Researcher: The target is a ribbon-helix-helix domain-containing protein from Pseudomonadota: MKSPVVKRSIVIAGHKTSVSLEDQFWDALKEIAANRRSTLSEIVASIDSGRNQGNLSSAIRLYVLAHYRNPPNSRDTMEHVERHAPARSTVA

The starting binder is an antibody Fv: VH: QVQLQQSGPRLVRPSQTLSLTCAISGDSVTNSDIFWSWIRQSPSRGLEWLGRTLYYQKWFNDYAVSVKSRITVNPDTSRNQFTLQLNSVTPEDTALYYCARVNLYSPAVEIWGQGTLVTVSS VL: QSALTQPASVSGSPGQSITISCTGTSSEIGGSNRISWYQQHPDKAPKVLLYEVSKRASGVSSRFSGSKSGNTASLTISGLQAEDQADYHCSSGGILIPIVFGGGTKLTVL

Predicted complex (target, then binder):
């Protein structure tokens, strides 16, 4: 059983960026953002700036797999950035 | 046709290590769409997920909180198999153990191994 | 680790329809489409019947159907047959949460 990759638009630092993810990973990323009381843009920007290799979509998949698959040492929360207007996101 | 074939001992003494192997045919242990998983079944606790391994650019392992301090799931790419190692067993670990092929995107146990009844007893 | 709630047993006569419930939290059931059902005959491994709430696995009879309302998922077996006598398990899980199973339901036919 294979899930389709869906292209979504997200705003990072004032620029529209396209992210191609399966619905399962996209929904996971939204849940992580909600749990941290962060926007999707904030989480994706952090992933993008800290990225060592691969494309952004691959970096997001690795982030999601590490965030919930490695409990309690994954409780390091990023410091809250100043709140911004919520980023527009497309729900699949 | 994907098949999972289990092997390992059926009797383990308390405090010893339970070790089971699941051989995969018709698929690869490195399939990035699959959580290769271990599940056990007992009359008192029913079906209980124990842990999983996934390859996506690197290996990810997740374990149930109840066994996390004692469990290891190890993939073996050369033999196309994965193992369960459960340390320091007690009679409460007596159960029917299954290996399982779990789809990452539509999470269901698509294929179960045949099961191995493991008894922990003096 | 919590379990999803299923009735311990249900019964029906051949030709009838029966429904088995599976209740959990909003994160397990209500807000999730990652719900599966398994049939287990005595001394055999479970086998998947339904996944993603209502999708039938390959080779599964259309007599098996699934639905969800609120925090309760349901398996319905229509045209009940003697061979349907088995244990039935539900599950929920995904990338972020490991699979959680229900306690199981023993179906008796007559």
């Amino acid at each position: 059983m294979k899930s389709p990759v869906v292209k979504r638009s997200i705003v990072i630092a004032g620029h529209k960026t396209s992210v191609s993810l399966e619905d399962q990973f996209w929904d996971a990323l939204k849940e992580i953002a909600a749990n941290r009381r962060s926007t999707l843009s904030e989480i994706v920007a952090s992933i993008d700036s800290g990225r060592n290799q691969g494309n952004l979509s691959s970096a997001i998949r690795l982030y999601v797999l590490a965030h919930y698959r490695n409990p309690p040492n994954s409780r390091d929360t990023m410091e809250h950035v100043e709140r911004h207007a919520p980023a527009r996101s497309t729900v699949a | 046709q994907v098949q999972l074939q289990q092997s390992g001992p059926r009797l383990v003494r308390p405090s010893q290590t339970l070790s089971l192997t699941c051989a995969i045919s018709g698929d690869s242990v490195t399939n990035s769409d699959i959580f290769w998983s271990w599940i056990r079944q007992s009359p008192s606790r029913g079906l209980e997920w124990l842990g999983r391994t996934l390859y996506y650019q690197k290996w990810f392992n997740d374990y149930a909180v109840s066994v996390k301090s004692r469990i290891t799931v190890n993939p073996d790419t050369s033999r196309n198999q994965f193992t369960l190692q459960l340390n320091s067993v007690t009679p409460e670990d007596t159960a029917l153990y299954y290996c399982a092929r779990v789809n990452l995107y539509s999470p269901a146990v698509e294929i179960w191994g045949q099961g191995t009844l493991v008894t922990v007893s003096s | 680790q919590s379990a999803l709630t299923q009735p311990a047993s249900v019964s029906g006569s051949p030709g009838q329809s029966i429904t088995i419930s599976c209740t959990g939290t909003s994160s397990e059931i209500g807000g999730s489409n990652r719900i599966s059902w398994y049939q287990q005959h005595p001394d055999k491994a479970p086998k998947v019947l339904l996944y993603e709430v209502s999708k039938r696995a390959s080779g599964v009879s259309s007599r098996f159907s699934g639905s969800k309302s609120g925090n309760t998922a349901s398996l319905t077996i229509s045209g009940l047959q003697a061979e349907d006598q088995a244990d039935y398990h539900c599950s929920s899980g995904g990338i972020l949460i490991p699979i959680v199973f229900g306690g199981g339901t023993k179906l008796t036919v007559l």

Where do they meet?

Modeller: Mainly along the target's helical stretches around Q24 to E31 and S58 to A66, and at its N-terminus. Binder residues carry HC or LC for heavy or light chain, numbered sequentially along each; unprefixed residues are the target's. CDR-H2 covers L62 and L65, CDR-H3 reaches M1 and F25, and CDR-L3 lies along Q24, F25, A28 and E31. All structures and binding changes here come from computational predictions, not measurements.

Researcher: The first round is LC R34Y in CDR-L1, where arginine only grazes Q24. What happens to binding?

Modeller: It is predicted to improve, and this becomes the best design so far. The pose shifts, and tyrosine rests against Q24 and D27, hydrogen bonding to both. A rigid ring with a polar group probably fits this helix surface better than a flexible arginine.

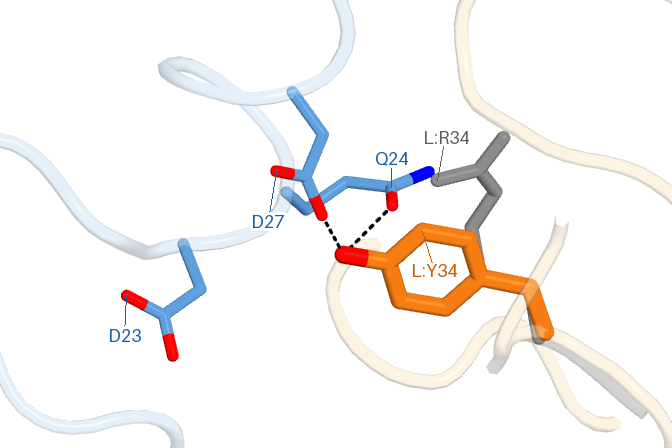
LC R34Y beside D23, Q24 and D27, with the old binder laid onto the new pose; the old side chain is gray, the new one orange and target residues blue. Throughout, dashed lines are the polar contacts of just the one model drawn; some don't hold up in repeat predictions, and the text doesn't count them.

Researcher: HC F60 in CDR-H2 lies against L62, L65 and A66. Does HC F60V hurt or help?

Modeller: It hurts predicted binding badly, so phenylalanine stays. No reliable pose emerges. Valine is probably too short to cover this hydrophobic patch as the ring does.

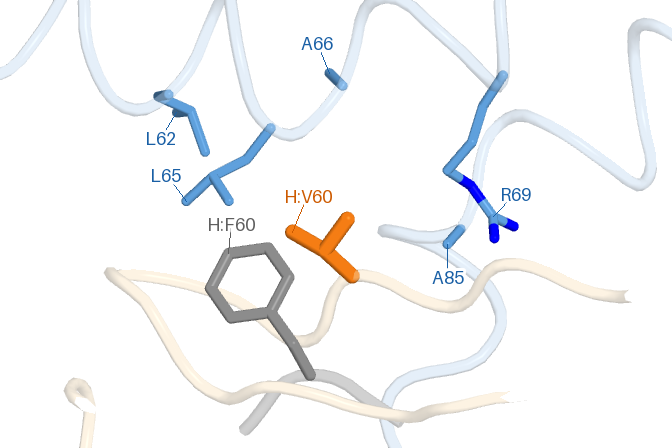
HC F60V with target residues including L62, L65 and A66.

Researcher: LC Y34W replaces the tyrosine bonded to Q24 and D27. Which way does affinity move?

Modeller: Likely neither way, and tyrosine is kept. Tryptophan hydrogen bonds to the same residues and also touches D23, suggesting that either aromatic hydrogen-bond donor serves here.

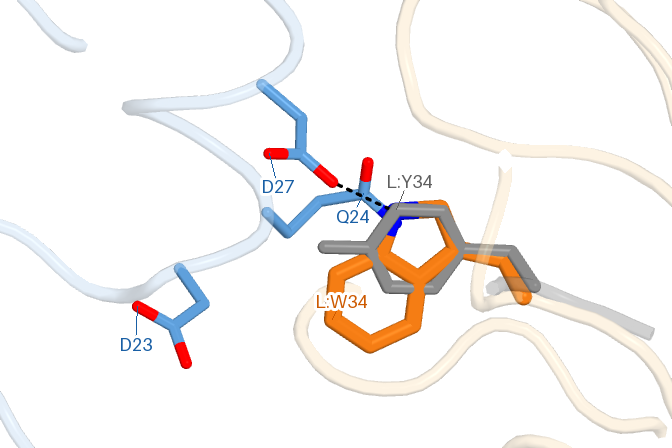
LC Y34W beside D23, Q24 and D27.

Researcher: HC S106 in CDR-H3 just brushes M1. Does HC S106K bind less or more avidly than the best design so far?

Modeller: Less avidly in the prediction, so serine remains. Lysine also hardly reaches M1, but the pose shifts. LC L96 gains contact with Y68, while HC W49 and HC Y63 lose their interactions with it and HC V65 leaves N70. A larger side chain may disturb how the loop seats the binder.

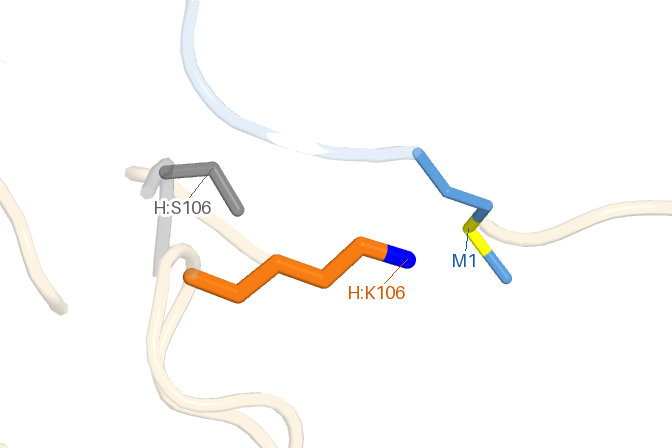
HC S106K near M1.

Researcher: LC P98 in CDR-L3 touches Y68 and P71. What happens if we go with LC P98Y?

Modeller: Nothing much; modelled binding is roughly unchanged, and proline stays. Tyrosine meets the same residues, so its ring apparently stands in for proline's without adding anything.

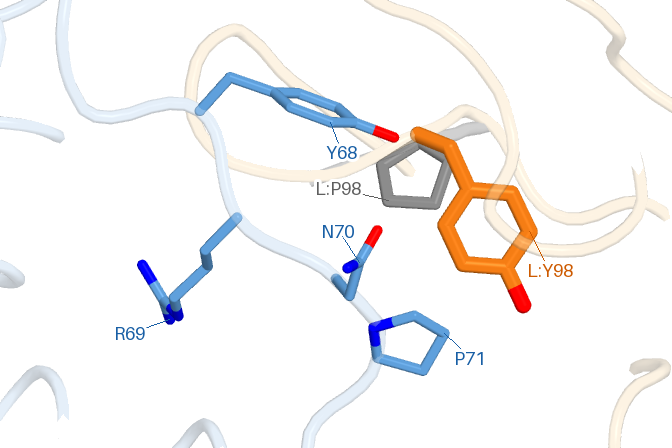
LC P98Y with Y68, R69, N70 and P71.

Researcher: HC Y105 in CDR-H3 contacts S3, E22 and F25. Say whether HC Y105T hurts or helps.

Modeller: Neither, by the prediction, so tyrosine is retained. Threonine still touches E22 and F25 and hydrogen bonds with S3. Elsewhere, gains include a salt bridge from HC D33 to K2, and losses include the hydrogen bond from HC Q57 to S58. These exchanges may cancel out.

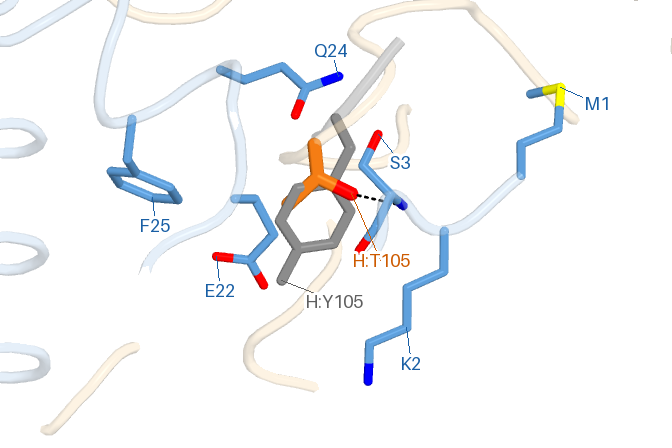
HC Y105T with target residues including S3, E22 and F25.

Researcher: HC F60Y adds a hydroxyl to the ring covering L62, L65 and A66. Predict the direction of the affinity change.

Modeller: Downward; affinity likely drops sharply, and phenylalanine stays. The binder cannot be placed with confidence. Burying a hydroxyl may cost both space and hydration. Taken with valine, this suggests a position that needs phenylalanine's shape and nonpolar character.

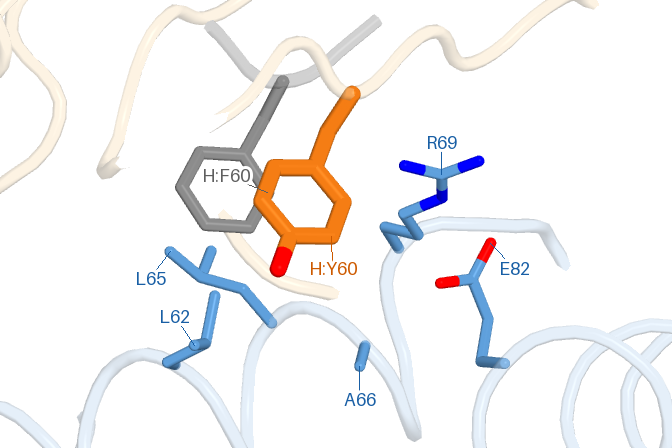
HC F60Y with target residues including L62, L65 and A66.

Researcher: HC L54 in CDR-H2 leans on L65. Does the HC L54I variant bind less or more avidly?

Modeller: About equally, as modelled, and leucine is kept. Isoleucine has no consistent contact with the target, so this particular contact with L65 probably contributes little.

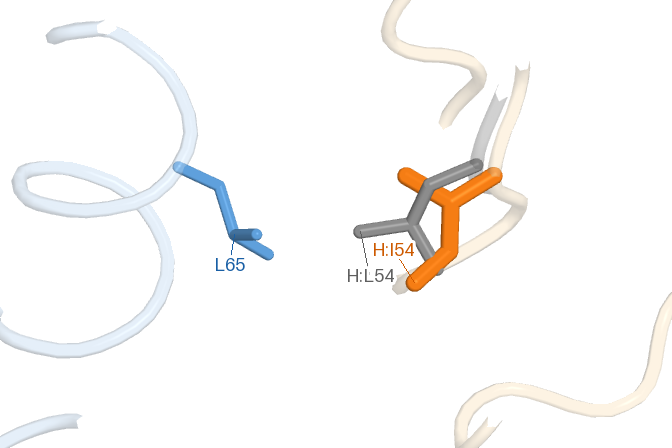
HC L54I near L65.

Researcher: LC I97 in CDR-L3 sits against R69. What does LC I97R do to binding?

Modeller: Predicted binding improves, and the substitution joins LC R34Y in the best design so far. Arginine forms a salt bridge with E31 as the pose shifts. That pairing seems to outweigh both the nearby positive charge of R69 and a lost hydrogen bond from LC Y34 to Q24.

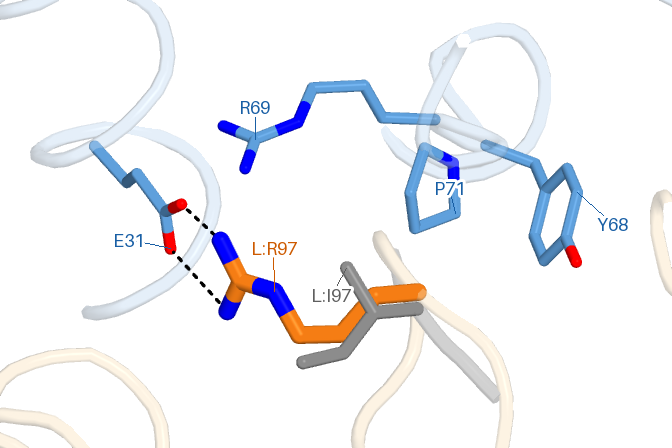
LC I97R with E31, Y68, R69 and P71.

Researcher: HC Y56 in CDR-H2 spans R61, L62 and L65. Does HC Y56D hurt or help?

Modeller: It is predicted to hurt greatly, so tyrosine stays. The pose is too uncertain to read contacts from. Aspartate might seem a partner for R61, but it probably sacrifices broad ring packing and puts a charge beside the leucines.

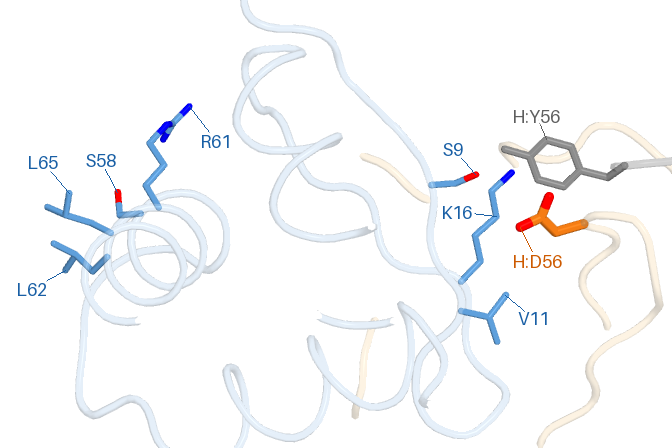
HC Y56D with target residues including S58, R61, L62 and L65.

Researcher: HC S106I replaces the serine that skims M1. In which direction does affinity shift?

Modeller: Steeply downward in the prediction, and serine remains. Isoleucine finds no lasting target contact, and the binder moves. HC L104 and HC Y105 gain interactions with E22, but HC W49, HC R52 and HC D62 all leave Y68. As with lysine, added bulk may act indirectly through the loop's shape.

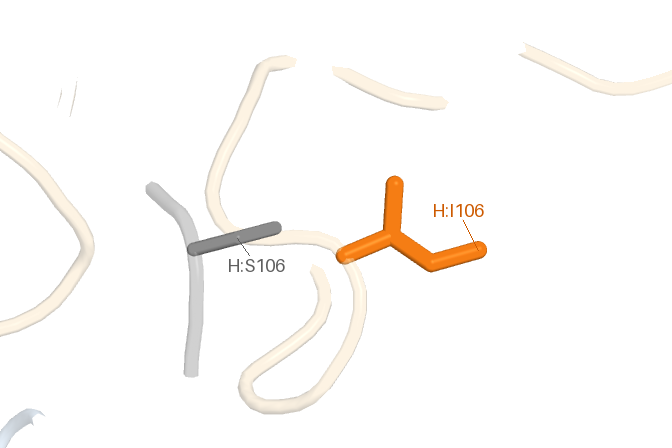
HC S106I, with the old binder laid onto the new pose and no target residue close enough to draw.

Researcher: HC Y105L changes the tyrosine lying on S3, E22 and F25. Is binding less or more avid?

Modeller: It is expected to be about equally avid, so tyrosine is kept. Leucine preserves those contacts, touches Q24 and hydrogen bonds to it through its own backbone, while HC N103 loses its packing against M1. Together with threonine, this suggests the aromatic ring is dispensable.

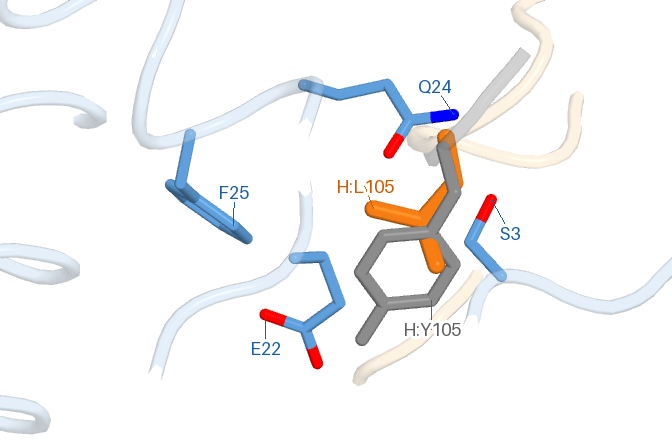
HC Y105L beside S3, E22, Q24 and F25.

Researcher: HC R52 in CDR-H2 rests on Y68. What happens with HC R52F?

Modeller: Modelled binding gets much weaker, and arginine stays. Phenylalanine meets R69 instead, in a shifted pose. HC D62 gains a salt bridge with R69, but it and HC W49 lose Y68, and HC Q57 loses its bond to S58. Arginine's long, polar side chain may help organize the surface that receives Y68.

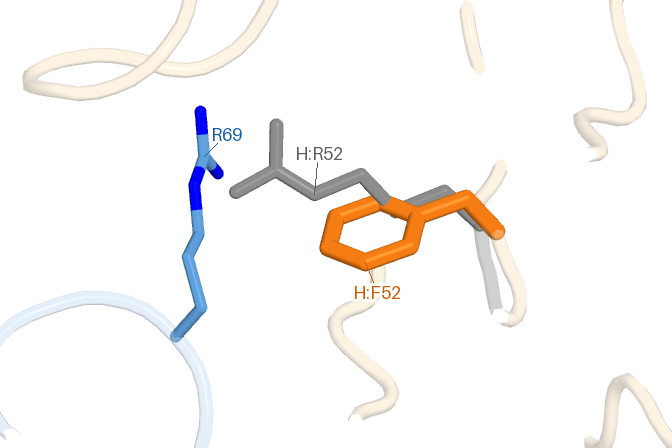
HC R52F near R69, with the old binder laid onto the new pose.

Researcher: HC N103 in CDR-H3 touches M1. Say whether HC N103W hurts or helps.

Modeller: Neither, as computed, so asparagine remains. The pose shifts, but tryptophan still lies against M1. The target's chain end may be adaptable enough to accept the bulk without rewarding it.

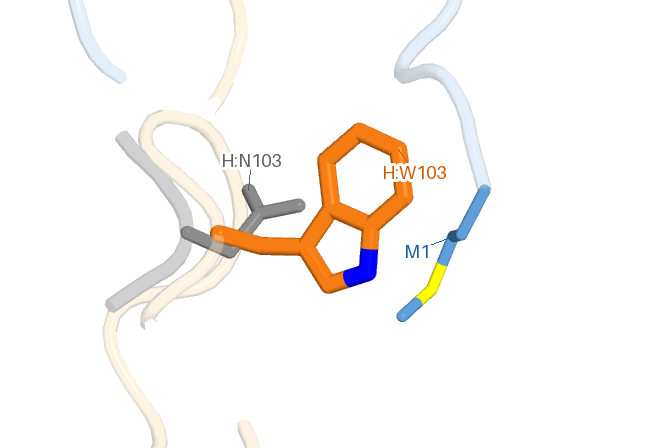
HC N103W beside M1.

Researcher: HC P107 in CDR-H3 makes only glancing contact with Q24. Which way does HC P107S move affinity?

Modeller: Upward; affinity likely rises, and the substitution enters the best design so far. Serine hydrogen bonds to Q24. With the shift in pose, the HC L104 backbone also bonds to Q24, and LC Y34 to the backbone of D23. Serine offers a hydroxyl that proline lacks, and may also free the loop to settle closer.

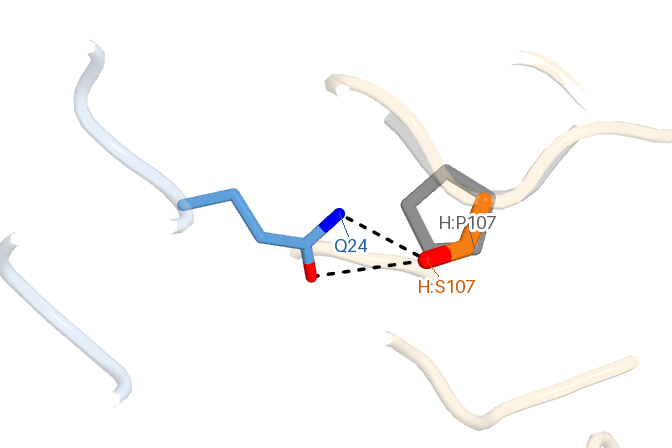
HC P107S beside Q24.

Researcher: LC I95 in CDR-L3 nestles among Q24, F25, V64 and L65. Does LC I95Q bind less or more avidly?

Modeller: Less avidly, by the prediction, so isoleucine stays. The pose shifts and glutamine lies against D27, A28 and E31, with its backbone bonded to Q24. LC L96 moves onto Q24 and F25, while HC F35 loses L65 and HC W49 loses Y68. A polar side chain probably suits the hydrophobic patch between the helices poorly.

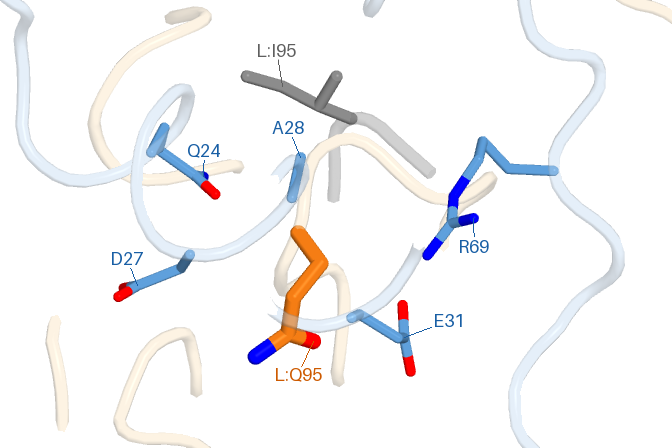
LC I95Q with Q24, D27, A28, E31 and R69, with the old binder laid onto the new pose.

Researcher: HC K58 in CDR-H2 has no persistent target contact. What happens to binding with HC K58Q?

Modeller: It is predicted to stay roughly the same, and lysine is kept. Glutamine reaches L62 in a shifted pose, but that contact seems too peripheral to matter.

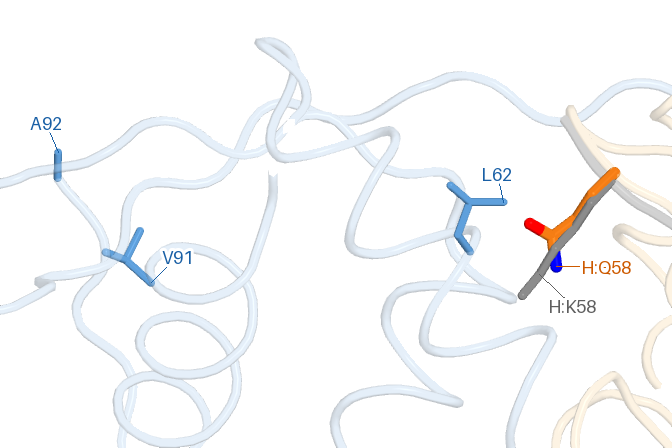
HC K58Q with L62, V91 and A92.

Researcher: LC P98 now rests against Y68. Does LC P98L hurt or help?

Modeller: It hurts predicted binding, so proline stays. Leucine still touches Y68, but HC W49 loses Y68, HC F35 loses L65, and LC Y34 loses its bond to the D23 backbone. Since tyrosine is tolerated here, neither size nor the loss of proline alone explains it. Leucine's branched shape may unsettle its neighbours, though the contacts leave the cause open.

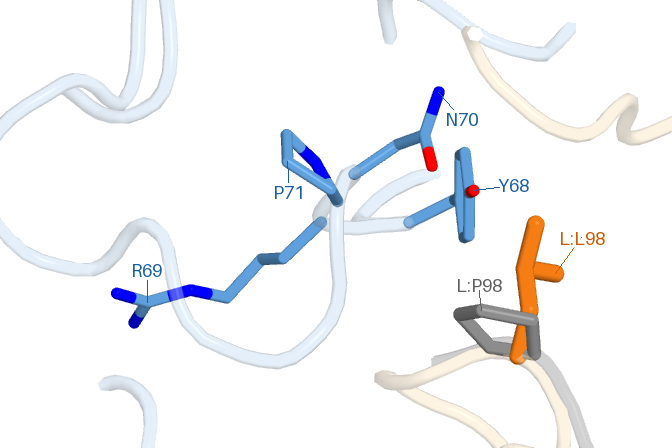
LC P98L with Y68, R69, N70 and P71.

Researcher: Which design is best overall?

Modeller: The one combining HC P107S with LC R34Y/I97R. It is predicted to bind far better than the start, and its interface is modelled with confidence. Its sequence is: VH: QVQLQQSGPRLVRPSQTLSLTCAISGDSVTNSDIFWSWIRQSPSRGLEWLGRTLYYQKWFNDYAVSVKSRITVNPDTSRNQFTLQLNSVTPEDTALYYCARVNLYSSAVEIWGQGTLVTVSS VL: QSALTQPASVSGSPGQSITISCTGTSSEIGGSNYISWYQQHPDKAPKVLLYEVSKRASGVSSRFSGSKSGNTASLTISGLQAEDQADYHCSSGGILRPIVFGGGTKLTVL

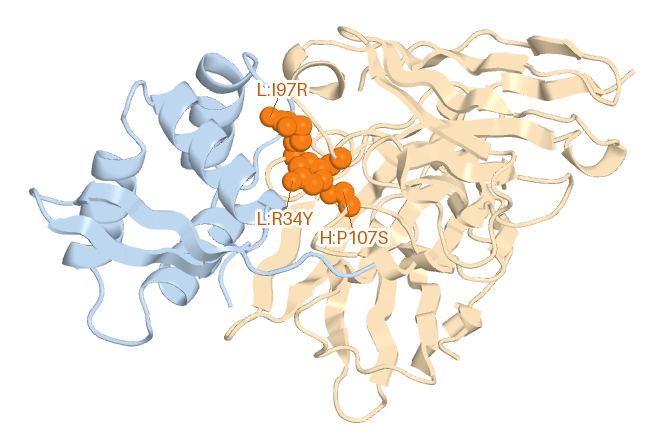
The whole final complex, with the target pale blue, the binder pale orange and side chains that differ from the start as orange spheres.

Researcher: What does this target want from a binder?

Modeller: The predictions favor a hydrophobic centre: phenylalanine at HC 60 and tyrosine at HC 56 over L62 and L65, with isoleucine at LC 95 bridging F25, V64 and L65. Beside it, they favor arginine at HC 52 against Y68. Several variants with weaker predicted binding lose the contact between HC W49 and Y68, so that packing seems worth protecting.

The predicted gains come from polar partners for the helix running from D23 to E31: an aromatic hydrogen-bond donor at LC 34 for Q24 and D27, serine at HC 107 for Q24, and arginine at LC 97 for E31. HC 54, HC 58, HC 103 and HC 105 accept the substitutions tried, without benefit.

The predictions argue against shrinking HC F60 or adding a hydroxyl to it, and against aspartate at HC 56, phenylalanine at HC 52, glutamine at LC 95 and leucine at LC 98. They also favor keeping the small serine at HC 106, even though it scarcely meets the target.